Engineer: The target is a type II toxin-antitoxin system VapC family toxin from Nitrospira.

Target sequence: MTGLDTKVLVRYLVQDAPAKSKAATQLIEKQCSQENPGFLNHLVLCETLWILEGCYRQTKETLVKTIEHVLRVAQLRVEDPQLVWQALDDYRKSRADFADHLLSRMNGGHDCTTTVTFDRDAGKSPGFSLLQ

Starting minibinder: MKLYVDIEDKETFQDFSMAFFILRIENGFLSVGPEDEEERKKIFPHVFFLGDDDEYILEVTVPNNEELIEKVKEILDNLGIEYEE

This is the structural model for those sequences.
Amino acid sequence: MTGLDTKVLVRYLVQDAPAKSKAATQLIEKQCSQENPGFLNHLVLCETLWILEGCYRQTKETLVKTIEHVLRVAQLRVEDPQLVWQALDDYRKSRADFADHLLSRMNGGHDCTTTVTFDRDAGKSPGFSLLQ
Amino acid sequence: MKLYVDIEDKETFQDFSMAFFILRIENGFLSVGPEDEEERKKIFPHVFFLGDDDEYILEVTVPNNEELIEKVKEILDNLGIEYEE
């Protein structure tokens, strides 16, 4: 099983760097499989969305669809995918970022009763408490 | 259908790459679908890089679907990219 960093995933998804995008495509499509997947942790997912939103100016709708596609790819394995699906559902219903909801879900998995935040948008969600 | 493009500058190439990525995402294409690469290429729009890193020479393959072909040509036209069929 091979761990993939953020740039590898971004080059694969966007195809914006000829040599590197070609190499990422060969790795994921020809060398990874369901039996020997490429692994994506939570940091890579969050950083990928930050890059797509910040550097590539993508909309929330595109960000949601991107994570959905990644979760459905048989050649890729995502860290704790049920947690990611839950955070994605939270993200759809909120003005807060995907990373905020993933963080709250991760904390809940470690017996945190709440996640404290200064972010008023995140503070509206059930897993958070607004610190004023 | 195959379209051959030579994009002169990096900024225009990046704009094409992102518009093409959005098209693939919006149409539900899995970049890594069936393990048979040849079967995936029949149903998904994709690019093949013909040039070196400093050259943005692409073969753009679009499945035989009039709506997708029109959308790809619209992306190219909106960005001022000339192409050959």

Analyst: All structures and binding effects here come from computation, not measurement.

Engineer: In the first round, is binding lost with M18A+E26D+F49L?

Analyst: Yes, predicted binding declines sharply, so the starting design remains the template. Binder M18 rests against target V14, Y56 and Q58, binder F49 against target P18 and S21, and binder E26 grazes target K65. The variant has no reliable pose, but smaller side chains at 18 and 49 plausibly give up nonpolar packing.

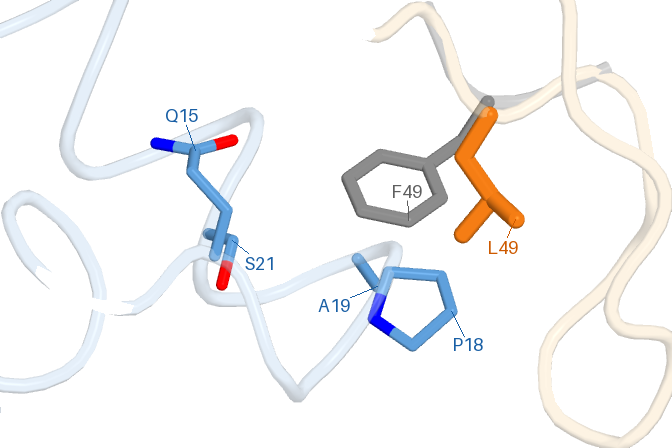
F49L overlaid on the template's pose, with the old side chain gray, the new one orange, and target Q15, P18, A19 and S21 blue. Dashes in these pictures mark polar contacts in a single prediction; the discussion ignores those that don't recur across predictions.

Engineer: Would I22V+S31P+Y56F be a step backward?

Analyst: No, a predicted step forward, and it becomes the template. Binder P31 meets target Y12, where serine had no lasting contact, and may also stiffen its loop. Binder V22 eases off target Q58, while binder F56 keeps a ring on target P18. Elsewhere, binder V47 gains target Q15 and binder M18 loses target V14. No single mutation can take the credit.

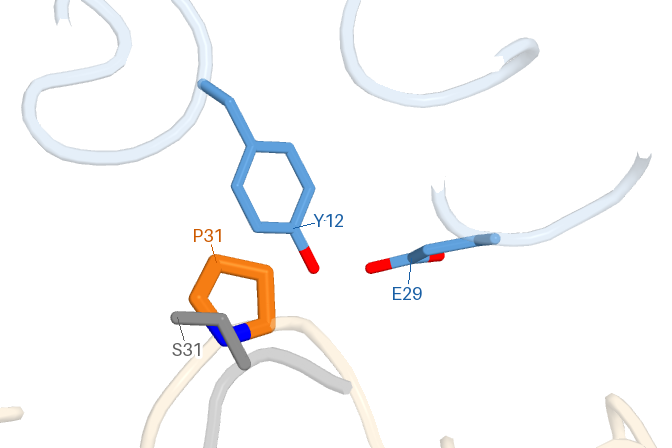
S31P with target Y12 and E29.

Engineer: Briefly, what is the expected effect of R24E+R40E+F48W?

Analyst: It is expected to diminish binding greatly, leaving no dependable pose. Binder R40 forms a salt bridge with target E29, which glutamate could turn into repulsion. Binder R24, skimming target Y12, L13 and Q15, also reverses charge, and binder F48 grows bulkier beside target K22.

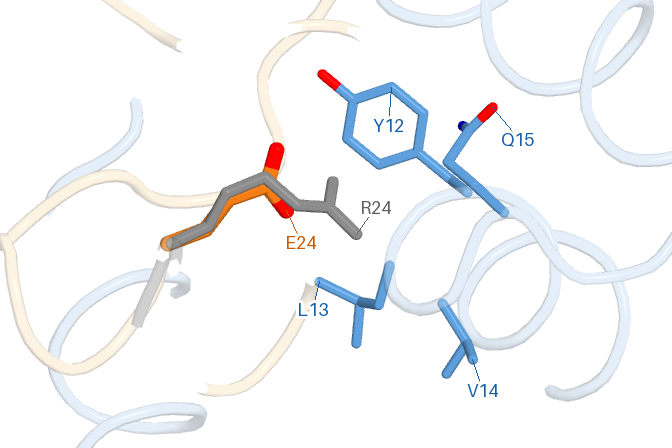
R24E overlaid on the template's pose, with target Y12, L13, V14 and Q15.

Engineer: Is binding lost with I25W+L30W+F56Y?

Analyst: Yes, modelled binding falls steeply, and the binder's placement is uncertain. Binder I25 and L30 both lean on target H69, with the isoleucine also covering target K65 and T66. Two tryptophans may overcrowd that helix face. F56Y simply restores the starting ring by target P18.

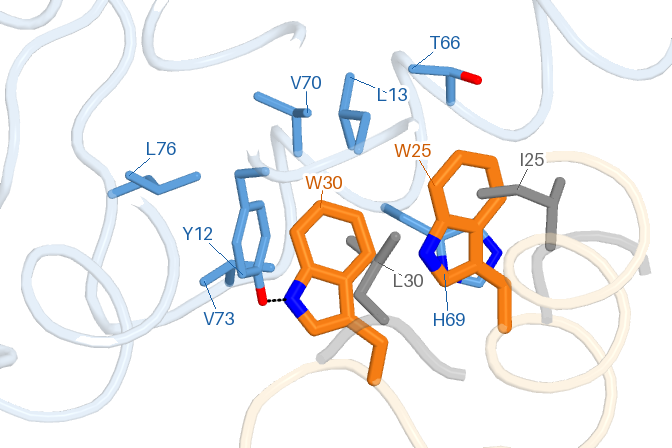
I25W+L30W with target Y12, L13, T66, H69, V70 and V73.

Engineer: Would S17I+I25V+F56Y set the binder back?

Analyst: No, predicted binding improves, making this the template. Binder position 17 trades a hydrogen bond to the target Q15 backbone for packing across target Q15 and D16, perhaps burying more surface. Binder V25 keeps the backbone hydrogen bond to target H69 and now sits against target T62 and K65. Binder Y56 stays on target P18, though binder F13 leaves it and binder F49 leaves target S21.

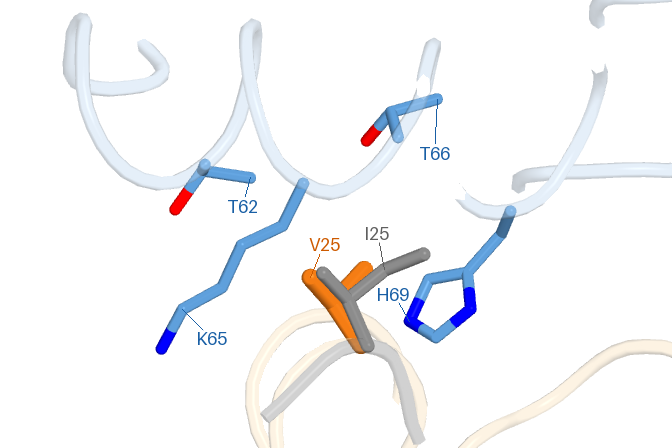
I25V with target T62, K65, T66 and H69.

Engineer: What should I expect from G33Q+F44P+V72I?

Analyst: Expect much weaker binding. Binder Q33 adds packing and a hydrogen bond with target Q75, which glycine lacked, while binder positions 44 and 72 have no stable contact before or after. The contacts don't explain the decline.

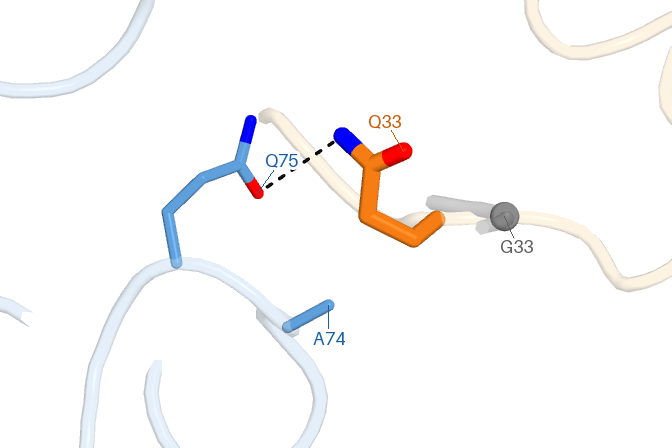
G33Q with target A74 and Q75.

Engineer: Is binding lost with Y4I+G33Q+V47I?

Analyst: Yes, it is predicted to decline heavily. Binder Q33 only brushes target A74, binder I47 touches target Q15 as valine did, and binder position 4 stays off the interface. Binder I17 even gains target V14, so the cause is unclear.

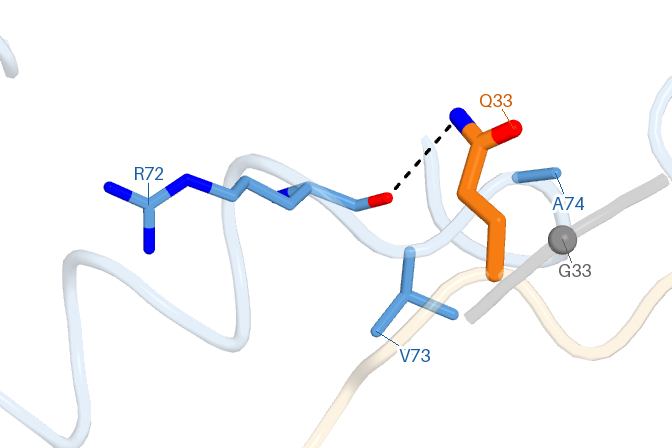
G33Q with target R72, V73 and A74.

Engineer: Would R24K+E26R+R40Q be a step backward?

Analyst: Yes, computed binding worsens greatly, with no trustworthy pose. In this template, binder R24 hydrogen-bonds to the target L13 backbone, and lysine may not reproduce that geometry. E26R puts a positive charge near target K65, possibly repelling it. Binder R40 has only a glancing contact with target Q75 to lose.

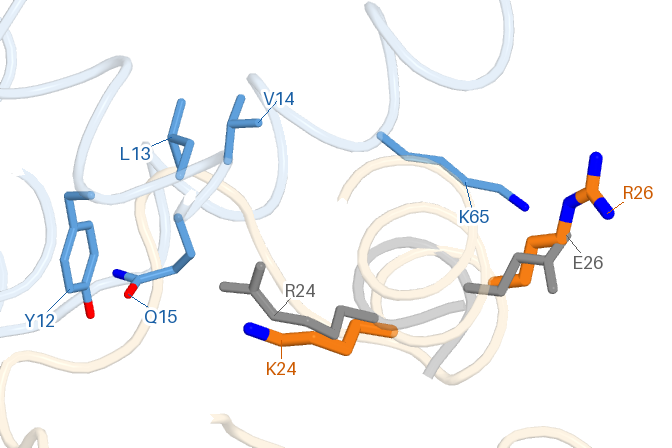
R24K+E26R overlaid on the template's pose, with target Y12, L13, V14, Q15 and K65.

Engineer: For my report, what is the expected effect of E37F+F48L+Y56F?

Analyst: Essentially no effect is expected, and the template stays. Binder E37 pairs with target K30 but lies near the like-charged target E29. Phenylalanine removes both attraction and repulsion, settling against target E29 and Q75. Binder position 48 loses target K22, binder V32 gains target R72, and binder F56 holds target P18. The gains and losses may cancel.

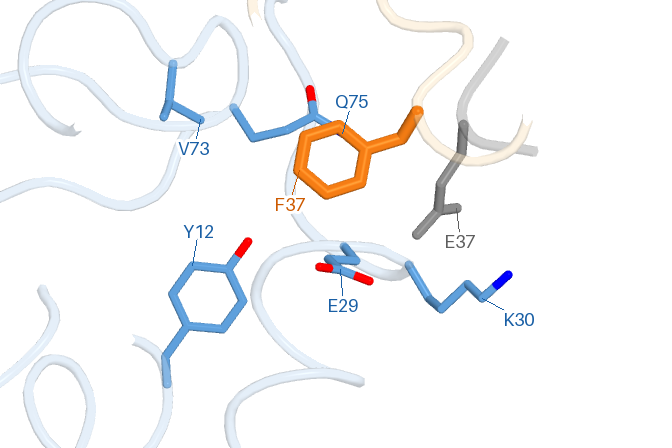
E37F with target Y12, E29, K30, V73 and Q75.

Engineer: Is binding lost with F13L+F21L+V47I?

Analyst: Yes, predicted binding drops sharply, and no convincing pose emerges. Binder F21 lies against target L13, V14 and Q58, a largely nonpolar patch that leucine may underfill. Binder F13 on target D16 and binder V47 on target Q15 change too, so the cause isn't isolated.

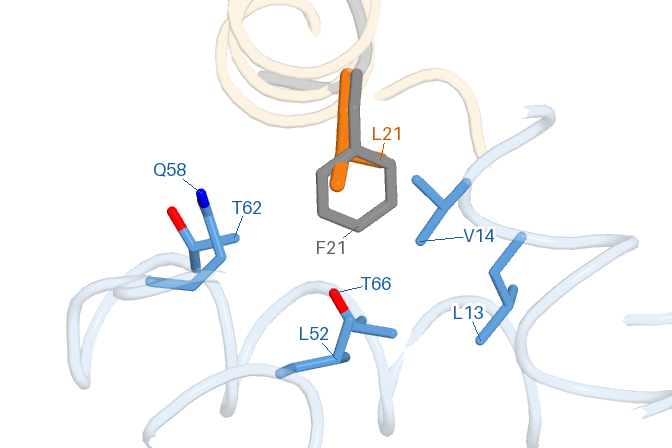
F21L overlaid on the template's pose, with target L13, V14, L52 and Q58.

Engineer: Would I17G+P31F+F48K be a step backward?

Analyst: Yes, a large one in the predictions, with the pose unresolved. Glycine removes binder I17's packing on target Q15 and D16 and may loosen the helix. F48K swaps a ring beside target K22 for a like charge, and P31F adds bulk where proline lightly meets target Y12 and E29.

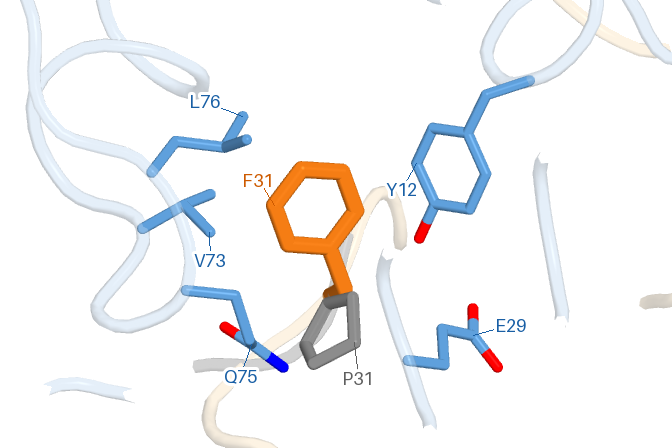
P31F with target Y12, E29, V73, Q75 and L76.

Engineer: In short, what should G28N+P31Y+Y56M do?

Analyst: It is expected to diminish binding severely, and the binder can't be placed reliably. Binder G28 skims target H69 and binder P31 skims target Y12 and E29, so their value may lie in shaping the loop. Y56M also removes the ring against target P18.

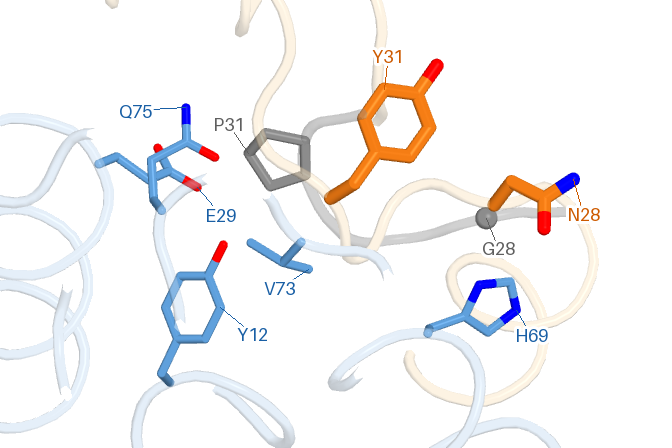
G28N+P31Y with target Y12, E29, H69, V73 and Q75.

Engineer: Is binding lost with F21L+E37S+D53L?

Analyst: Yes, modelled binding is far weaker, without a credible pose. The binder again loses its ring against target L13 and V14. Serine cannot keep binder E37's salt bridge to target K30, and a leucine side chain cannot hydrogen-bond to the target A19 backbone as binder D53 does. Any of these could matter.

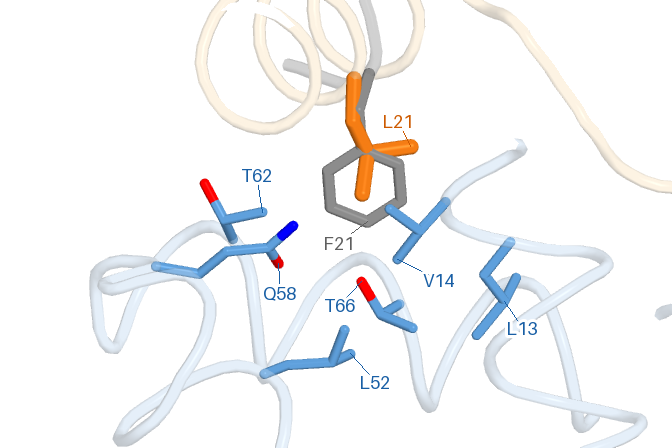
F21L with target L13, V14, L52, Q58, T62 and T66.

Engineer: Would I17R+M18L+P31R set the binder back?

Analyst: Yes, predicted binding worsens greatly and the pose is in doubt. Arginines replace binder I17, on target Q15 and D16, and binder P31, near target Y12 and E29. Despite those nearby acids, long charged side chains may be costly to bury. Branched leucine may also fit target Y56 less well than binder M18 does.

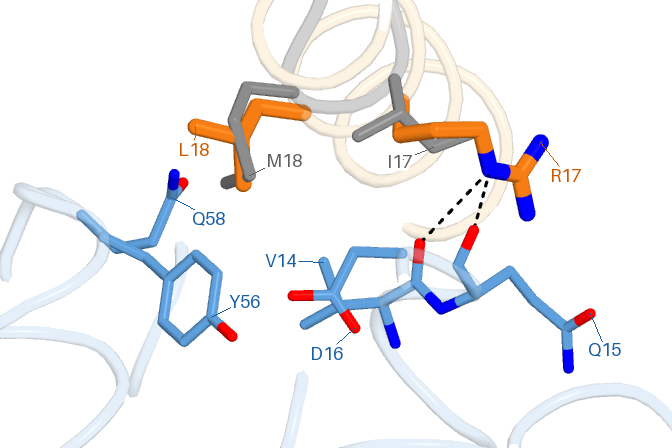
I17R+M18L with target V14, Q15, D16, Y56 and Q58.

Engineer: What is the expected effect of Y4I+G33Q+P34S?

Analyst: It is expected to enhance binding, and it becomes the template. Unlike the glycine, binder Q33 makes a backbone-to-backbone hydrogen bond with target R72 and rests on target A74. Binder positions 4 and 34 still make no lasting contact. Y4I+G33Q fared badly alongside V47I, so removing the proline may let the loop align, or V47I may be harmful, or both.

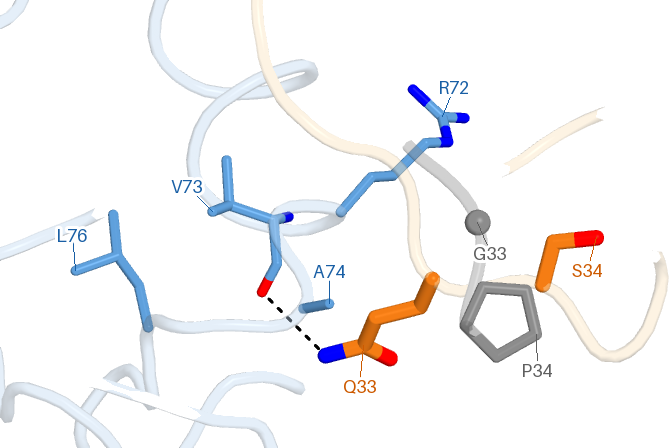
G33Q+P34S, with the old binder overlaid on the new pose, beside target R72, V73, A74 and L76.

Engineer: Is binding lost with F13L+D15K+V60I?

Analyst: Yes, computed binding declines steeply, with no settled pose. Of these binder residues, only F13 steadily touches the target, at D16. Losing its ring may matter, though the other mutations could act through the binder's fold.

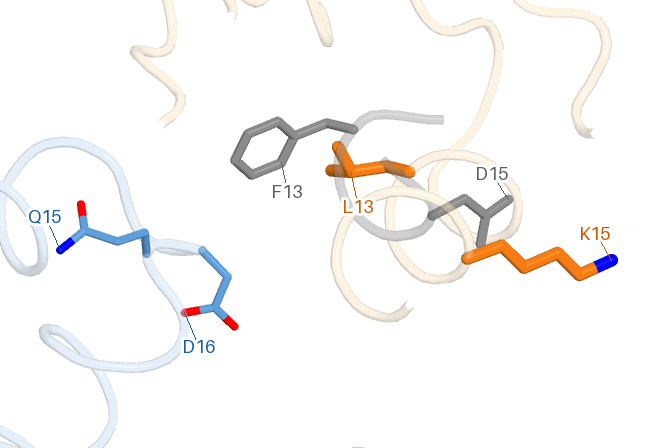
F13L+D15K with target Q15 and D16.

Engineer: Would V25S+L30I+F49N be a step backward?

Analyst: Yes, predicted binding is much worse. Binder S25 hardly reaches target T62 and K65 and loses the backbone hydrogen bond to target H69. Binder I30 keeps target H69 and V73 but gives up target Y12, L13 and V70, suggesting that leucine's shape matters. Binder N49 gains hydrogen bonding to target Q15, apparently too little compensation.

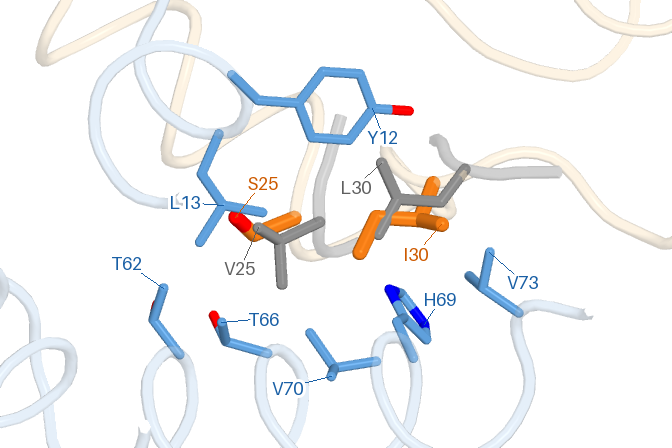
V25S+L30I with target Y12, L13, T62, H69, V70 and V73.

Engineer: Briefly, what should I expect from F13L+I17G+V25I?

Analyst: Expect greatly diminished binding. Binder L13 keeps target D16 and adds target P18, while binder I25 retains the backbone hydrogen bond to target H69. But binder G17 abandons target Q15 and D16, binder F21 loses target V14, and binder F29 loses target L13 and H69. That suggests the central packing has loosened.

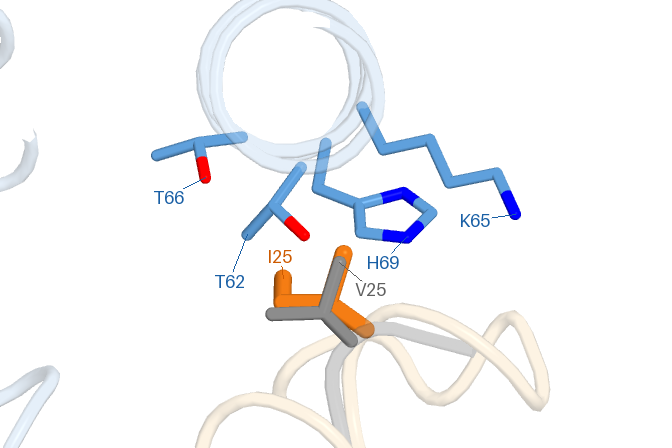
V25I with target T62, K65, T66 and H69.

Engineer: Is binding lost with F13L+L58A+V62I?

Analyst: Yes, predicted binding falls sharply, leaving the placement uncertain. Binder F13 again loses its ring beside target D16. Binder L58 and V62 lie on a strand with no steady hold on the target, so any harm there is probably indirect, perhaps through a less stable fold.

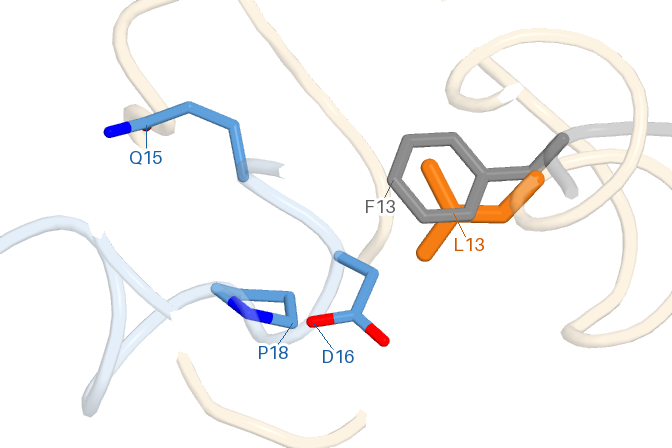
F13L with target Q15, D16 and P18.

Engineer: Which design is best overall?

Analyst: The template carrying Y4I+S17I+I22V+I25V+S31P+G33Q+P34S. It is predicted to bind far better than the start, with a confidently modelled interface.

Final sequence: MKLIVDIEDKETFQDFIMAFFVLRVENGFLPVQSEDEEERKKIFPHVFFLGDDDEYILEVTVPNNEELIEKVKEILDNLGIEYEE

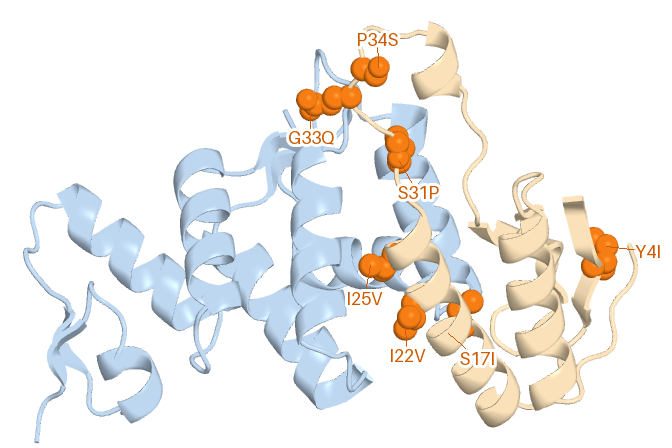
The final complex, with the target pale blue, the binder pale orange, and side chains that differ from the start as orange spheres.

Engineer: What does this target want from a binder?

Analyst: The predictions favor a closely fitted nonpolar center, although mutations always came in groups, so individual preferences are inferred. On the binder's helix, that means aromatic F21 against target L13, V14 and L52, compact V25 against target T62 and K65, M18 against target Y56, and F13 and I17 around target D16. In the following loop, binder F29 and L30 cover target L13 and H69, with proline favored at 31. At the edge, binder F49 and either tyrosine or phenylalanine at binder position 56 suit target P18.

They also favor hydrogen bonds to the target's backbone at L13, R72 and A19, from binder R24, Q33 and D53 respectively. They disfavor combinations that shrink binder F13, F21 or F49, put glycine at 17, place bulky residues at 25, 30 or 31, or bring like charges together across the interface.